Shaping a nanobody against a Pseudovibrio helix-turn-helix protein

The target was a helix-turn-helix domain protein from Pseudovibrio: MEDNVPTPELEPEQTQPRAILDGWMTRAELAKELGVCVDTLGRWQTMRIGPPCVRTGRRVFYRRASVIEWLKQKEIRENRISNL

The starting binder was a nanobody, numbered here sequentially rather than by an antibody scheme: QVQLVESGGGLVQAGGSLRLSCAASGRTRYILVMGWFRQAPGKEREFVAAIKRKSGSTYYADSVKGRFTISRDNAKNTVYLQMNSLKPEDTAVYYCAAGYALGNYVRYEEDYDYWGQGTQVTVSS

Backbone model:
Amino acid sequence: MEDNVPTPELEPEQTQPRAILDGWMTRAELAKELGVCVDTLGRWQTMRIGPPCVRTGRRVFYRRASVIEWLKQKEIRENRISNL
Amino acid sequence: QVQLVESGGGLVQAGGSLRLSCAASGRTRYILVMGWFRQAPGKEREFVAAIKRKSGSTYYADSVKGRFTISRDNAKNTVYLQMNSLKPEDTAVYYCAAGYALGNYVRYEEDYDYWGQGTQVTVSS
Repeated sequence: MEDNVPTPELEPEQTQPRAILDGWMTRAELAKELGVCVDTLGRWQTMRIGPPCVRTGRRVFYRRASVIEWLKQKEIRENRISNL
Repeated sequence: QVQLVESGGGLVQAGGSLRLSCAASGRTRYILVMGWFRQAPGKEREFVAAIKRKSGSTYYADSVKGRFTISRDNAKNTVYLQMNSLKPEDTAVYYCAAGYALGNYVRYEEDYDYWGQGTQVTVSS
């Protein structure tokens, strides 16, 4: 299983399927995926305009499926221009 | 709504190269992944390659690793597939796809929401 991702992989990525967090993302991972700063996600959470998340200790996690749904809703809202 | 238009397909001899392009238009702001699938006659559509639009992370099917390179030009909302060392087995209709996939869930058709009409690649022996 060759690594086509630029991240240097220790042999563990496949072998450790991240089962406990499969389908979840850290704030840092999501920030990288969305192309925003980690602080931006924190501010969005405070303003209640960001994707749904769960705090566990000092970490914040985002469910992958919930973020995808949130992205689709943002696309819908952007497409709905107020006409009145 | 997002429209995807592929180009660059054609006929090439084995060992040759082709470069495919896929231009995305419409509401592309929240698209996070673009990729390529291919379908040979009588076979199911299979994953070829994908690239994350923000991070640049790339993913390849084992059958094309080392021969194909996916790249992007975010300013043009375009992705490219450089196909080198082509084999007759690479003959297929190549489809561009786009979606909202996160993490490494990029290899299945259901990970993508928008599809192009396809471009034919034919590799002669």

The site was mostly helical. The target's Met25, Leu34, Val67, Ile68 and Leu71 offered a hydrophobic surface, accompanied by charged residues including Glu33, Arg64, Lys72, Glu75 and Glu78. All three of the nanobody's binding loops, CDR1 to CDR3, reached this site. Every structure and binding effect described here is a model prediction, and experiments might show something different.

Round 1 paired Tyr59Phe in CDR2 with Leu102Ala in CDR3. Tyr59 only grazed the target, while Leu102 nestled among the target's Met25, Glu33, Arg64, Val67 and Ile68. Predicted binding was weaker, and the variant could not be placed reliably. Alanine probably left that largely hydrophobic patch unfilled, though the substitutions were not tested separately.

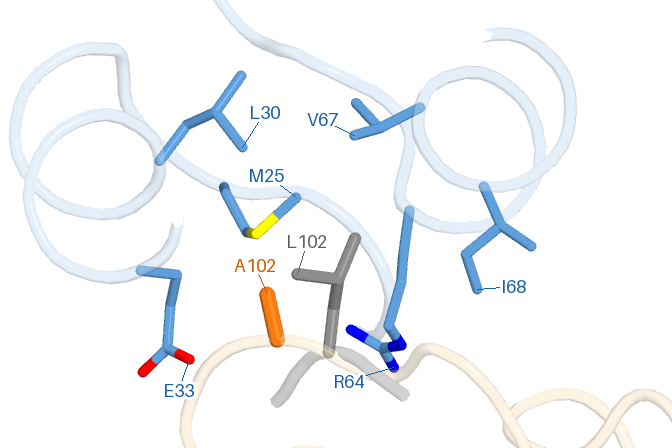
Leu102Ala, with the old side chain in gray, the new in orange, and target residues including Met25, Val67 and Ile68 in blue. Here and below, any dashes link polar atoms that lie close in one sampled model; the text follows the consensus of the predictions, so the two can differ.

Round 2 made Lys52Asn and Ala101Ile in the starting design. Lys52 formed a salt bridge with target Glu33, which Ala101 only brushed. The pair ranked better and was kept. In a shifted pose, Asn52 hardly reached target Glu33, but Ile101 lay against the target's Glu33, Arg64, Val67 and Leu71, its backbone hydrogen bonding to Arg64. The added packing may have outweighed the lost salt bridge.

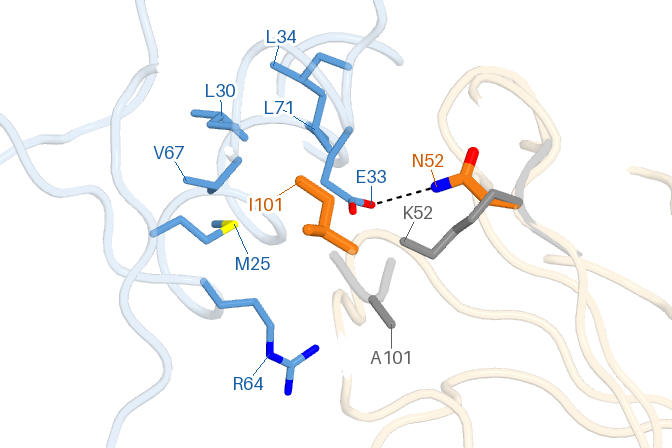
Ala101Ile and Lys52Asn, with target Glu33, Arg64, Val67 and Leu71.

Round 3 tried Gly26Tyr at a CDR1 position with no lasting target contact. It brought a predicted gain and joined the best design so far. The tyrosine rested on target Asn79 and the pose shifted again. The binder's Tyr30 gained a backbone hydrogen bond to target Glu75, and its Leu32 settled against target Leu34 and Leu71, so the benefit may have been partly indirect.

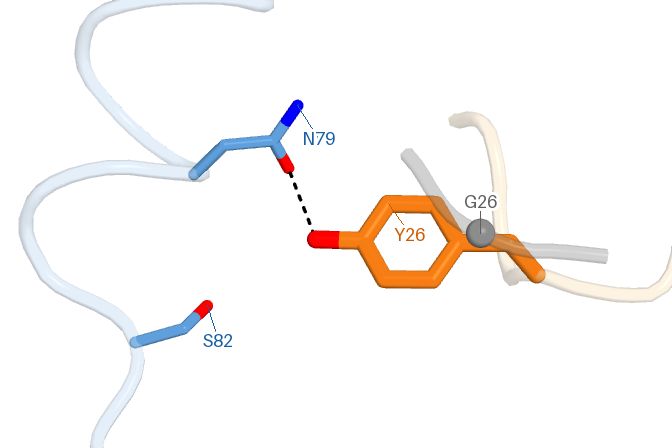
Gly26Tyr, with target Asn79 and Ser82.

Round 4 combined Leu32Ile, Ser55Thr, Asp111Gly and Asp113Gly. Leu32 touched target Leu34 and Leu71, Ser55 was peripheral, and the aspartates formed salt bridges with target Arg18 and Lys72, respectively. The predicted loss was large, with no dependable structure to explain it. The glycines removed charge pairs and may also have loosened CDR3.

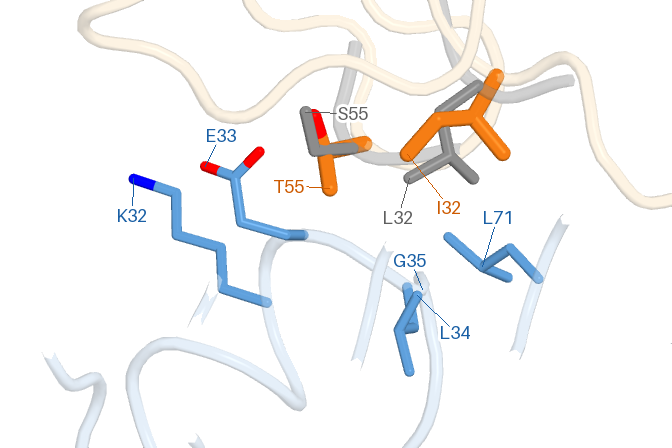
Leu32Ile and Ser55Thr, with target Lys32, Leu34 and Leu71.

Round 5 introduced Asn52Tyr, Ser55Glu, Tyr100Ser and Arg107His. Asn52 by now hydrogen bonded to target Glu33, and Tyr100 lay across target Leu71, Lys72 and Glu75; the others made glancing contacts. This variant ranked far worse, and its placement was uncertain. Losing the ring at position 100 or crowding target Glu33 could have contributed.

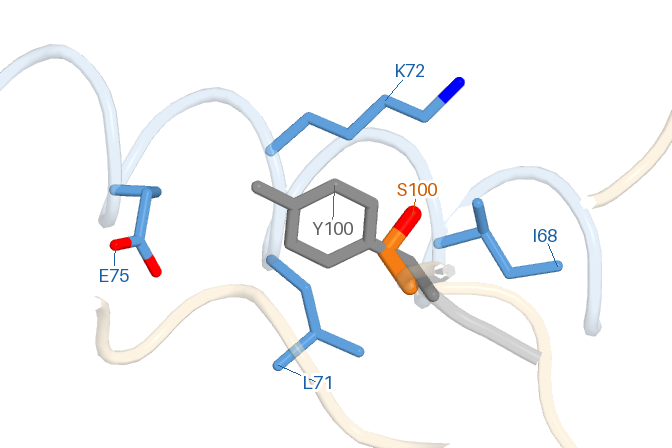
Tyr100Ser, with target Ile68, Leu71, Lys72 and Glu75.

Round 6 made Tyr30Thr, Leu32Pro, Tyr100Asn and Gly103Ala. Both tyrosines and the leucine met target Leu71, Tyr30 also reached target Lys74, Glu75 and Glu78, and the glycine's backbone bonded to target Glu33. Predicted binding was far weaker. No reliable complex emerged, but smaller side chains probably cost packing, and proline may have distorted CDR1.

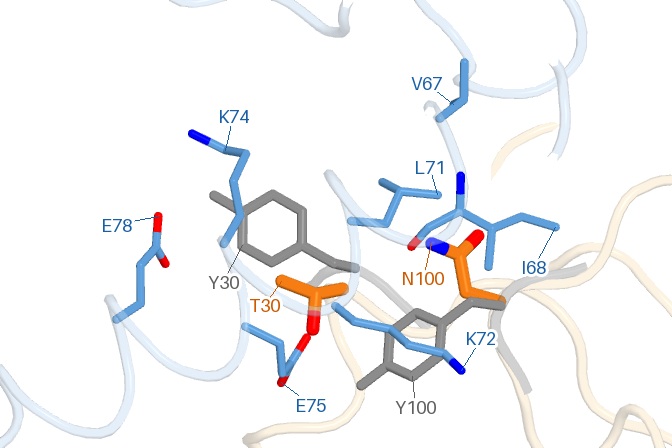
Tyr30Thr and Tyr100Asn, with target Leu71, Lys74, Glu75 and Glu78.

Round 7 brought Ser57Glu, Tyr100Asp, Tyr105Trp and Asp111Glu. Ser57 skimmed target Lys32, Tyr100 covered the helix around target Lys72, Tyr105 met target Leu21 and Arg64, and Asp111 paired with target Arg18. The set was predicted to impair binding severely and gave no trustworthy pose. An aspartate at position 100 might have been repelled by target Glu75.

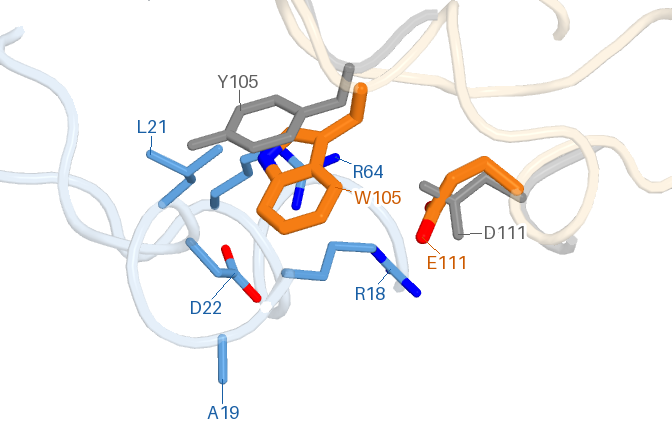
Tyr105Trp and Asp111Glu, with target Arg18, Leu21 and Arg64.

Round 8 tested Lys54Trp alone, where the CDR2 lysine leaned on target Leu34. It ranked worse. Tryptophan reached target Leu71 as well, but binder Leu32 lost target Leu34 and binder Tyr30 lost its backbone bond to target Glu75. The bulky ring may have gained its contact at the expense of others.

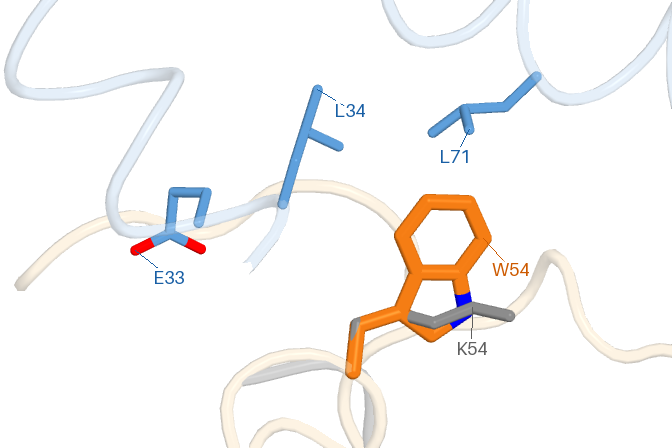
Lys54Trp, with target Glu33, Leu34 and Leu71.

Round 9 combined Asn52Thr, Tyr100Ser, Tyr105Val and Glu110Asp. Asn52 bonded to target Glu33, the tyrosines lay by target Leu71 and Arg64, respectively, and Glu110 scarcely met target Arg18. A large predicted loss followed, with the binding geometry unresolved. Tyr100Ser, shared with round 5, was a plausible but unproven cause.

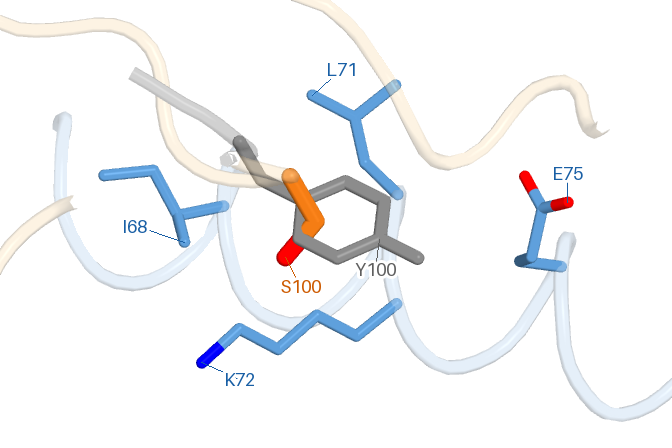
Tyr100Ser, with target Leu71, Lys72 and Glu75.

Round 10 tried Tyr30Glu, Ser57Thr, Gly103Ile and Asp113Ile. Ser57 was marginal, whereas Tyr30 bonded to target Glu75 and Glu78, Gly103 to target Glu33, and Asp113 to target Lys72. The design ranked far worse and could not be positioned with confidence. An acid beside the target's glutamates, or bulk in place of glycine, may have been poorly tolerated.

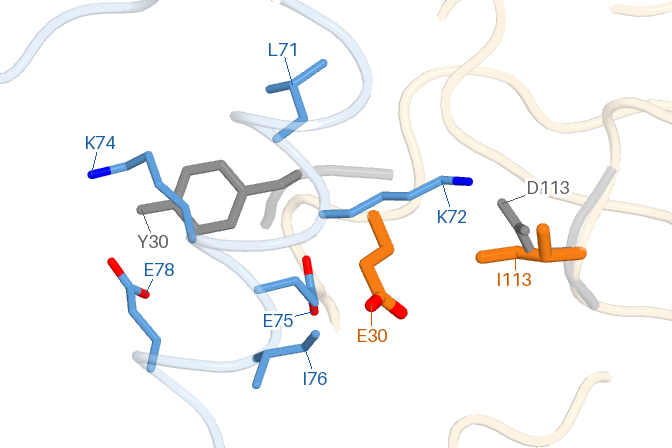
Tyr30Glu and Asp113Ile, with target Lys72, Glu75 and Glu78.

Round 11 paired Tyr30Leu with Lys54Trp. The tyrosine spanned target Leu71 to Glu78, and the lysine touched target Leu34. Predicted binding was much weaker. Binder Leu30 still met target Lys74, Glu75 and Glu78, but without hydrogen bonds, and Trp54 met target Leu34 and Leu71 while binder Leu32 lost both. Since Lys54Trp alone cost less, the leucine appeared to add harm in this setting.

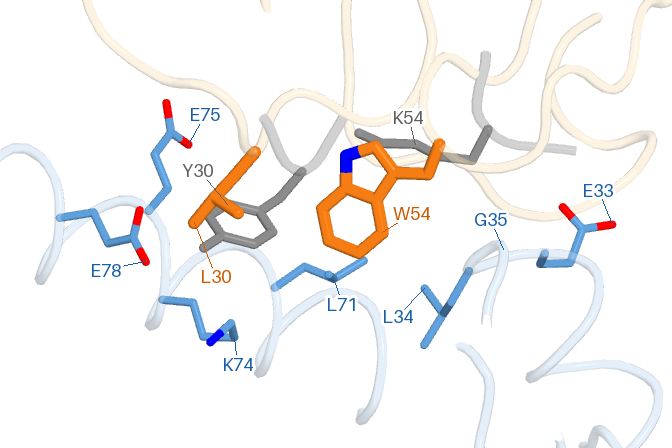
Tyr30Leu and Lys54Trp, with target Leu34, Leu71, Lys74 and Glu75.

Round 12 made Ile31Leu, at a residue in faint contact with target Glu75. The result was a predicted loss. Leucine's contact was just as faint, but binder Tyr30 lost its backbone bond to target Glu75 and binder Leu32 left target Leu71. The different branching perhaps altered how CDR1 sat.

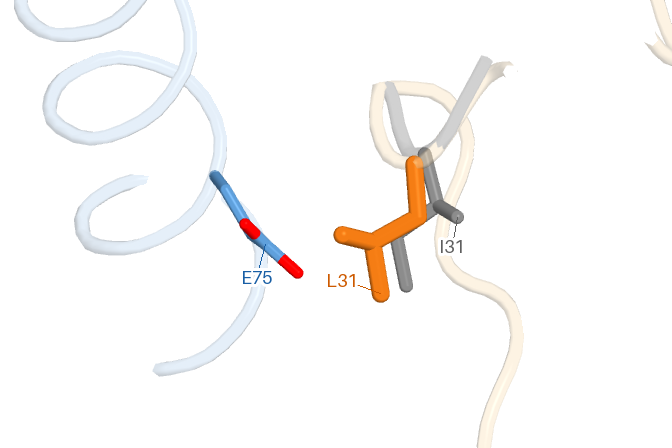
Ile31Leu, with target Glu75.

Round 13 tested Tyr100Arg, replacing the ring over target Leu71, Lys72 and Glu75. It was predicted to impair binding. Arginine kept much of the packing and formed a salt bridge with target Glu75, but binder Tyr30 lost its backbone bond to that glutamate, and binder Asp113 parted from target Lys72. The new charge pair apparently did not repay those losses.

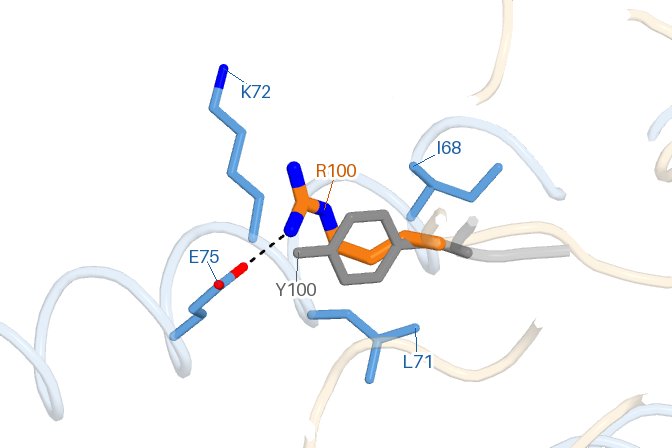
Tyr100Arg, with target Leu71, Lys72 and Glu75.

Round 14 combined Thr28Ile, Tyr30Leu, Tyr105Val and Asp111Glu. Thr28 grazed target Glu75, Tyr30 lay along the same helix, Tyr105 met target Leu21 and Arg64, and Asp111 paired with target Arg18. Predicted binding was far stronger, making this the best design so far. Binder Leu30 touched target Lys74 and Glu75 and, unlike in round 11, kept the backbone bond to Glu75. The binder's Arg27 and Tyr100 gained hydrogen bonds to target Asn79 and Glu75, respectively. Yet Ile28 remained marginal, and Val105 and Glu111 had no stable target partners. The contacts did not explain so large a gain, and no single substitution could be credited.

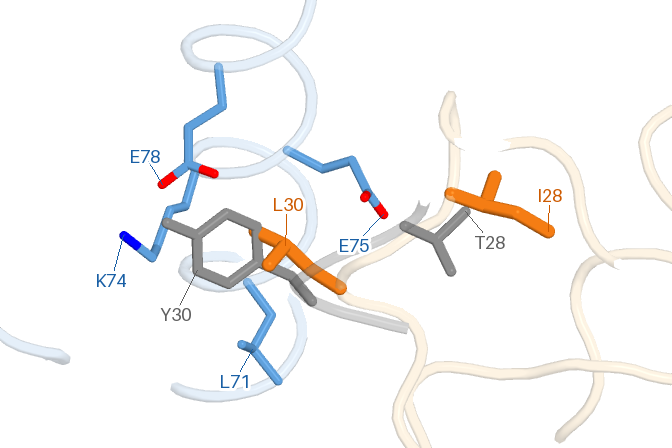
Tyr30Leu and Thr28Ile, with target Leu71, Lys74, Glu75 and Glu78.

Round 15 added Lys54Trp and Arg107Tyr to that design. Lys54 rested on target Leu34, while Arg107 had no persistent contact. Predicted binding was about the same, and neither was kept. Tryptophan again reached target Leu71, perhaps offset by lost bonds from binder Asn52 to target Glu33 and from binder Asp113 to target Lys72.

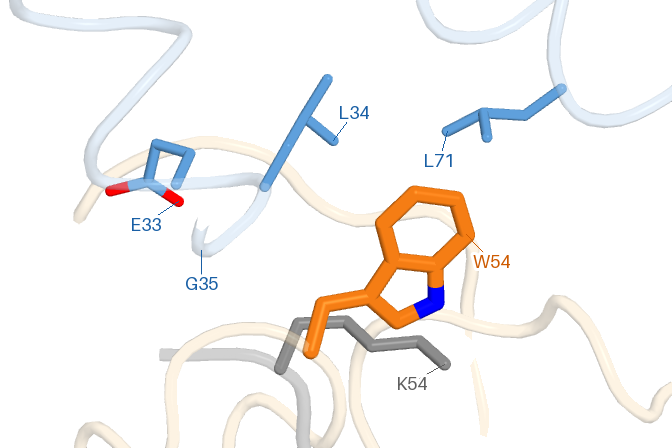
Lys54Trp, with target Glu33, Leu34, Gly35 and Leu71.

Round 16 tried Asn104Ser, at a CDR3 residue that did not consistently engage the target. The ranking was essentially unchanged, and the asparagine stayed. Serine found no steady partner either, which probably explained the indifference.

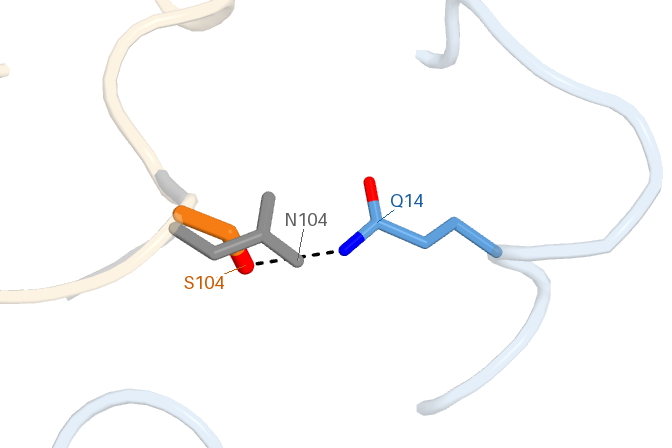
Asn104Ser, with target Gln14.

The overall best came from round 14 and ranked far better than the start. It carried Gly26Tyr, Thr28Ile, Tyr30Leu, Lys52Asn, Ala101Ile, Tyr105Val and Asp111Glu: QVQLVESGGGLVQAGGSLRLSCAASYRIRLILVMGWFRQAPGKEREFVAAINRKSGSTYYADSVKGRFTISRDNAKNTVYLQMNSLKPEDTAVYYCAAGYILGNVVRYEEEYDYWGQGTQVTVSS

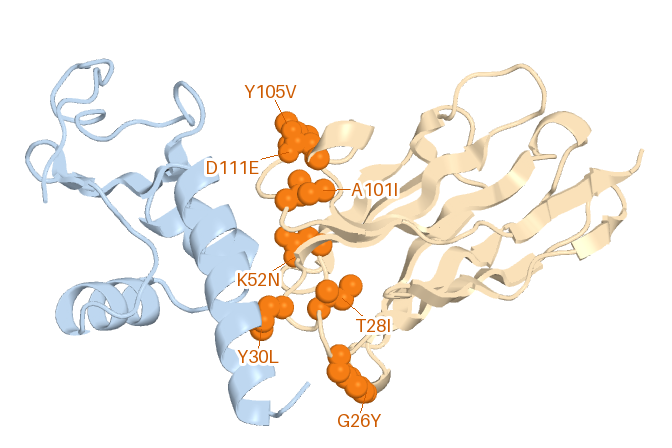
The final complex, with the target pale blue, the binder pale orange, and side chains that differ from the start as orange spheres.

Against this target, the predictions favored hydrophobic packing supported by polar bonds. In the confidently modelled final complex, binder Leu102 filled the patch around the target's Met25, Leu30, Val67 and Ile68, while binder Leu32 covered target Leu34 and Leu71. A tyrosine suited binder position 100, against target Lys72 and Glu75, with an acidic residue at 113 pairing with that lysine. Target Glu33 was held by the binder's compact, polar Asn52 and the backbone of Gly103. In CDR1, Arg27 and Arg29 bonded to target Asn79, and Arg29 paired with target Glu78. The binder's Tyr26 and Ile101 arrived with predicted gains but were not among the final contacts.

Binder position 30 could take tyrosine or, in the right company, leucine; its backbone bond to target Glu75 was missing from several designs that ranked worse. The predictions disfavored shrinking the binder's Leu102 or Tyr100, enlarging Gly103 and removing the charge of Asp113, although those changes were tried only in combinations. They also gave no reward for tryptophan at 54 or arginine at 100, where a new contact came with the loss of existing ones.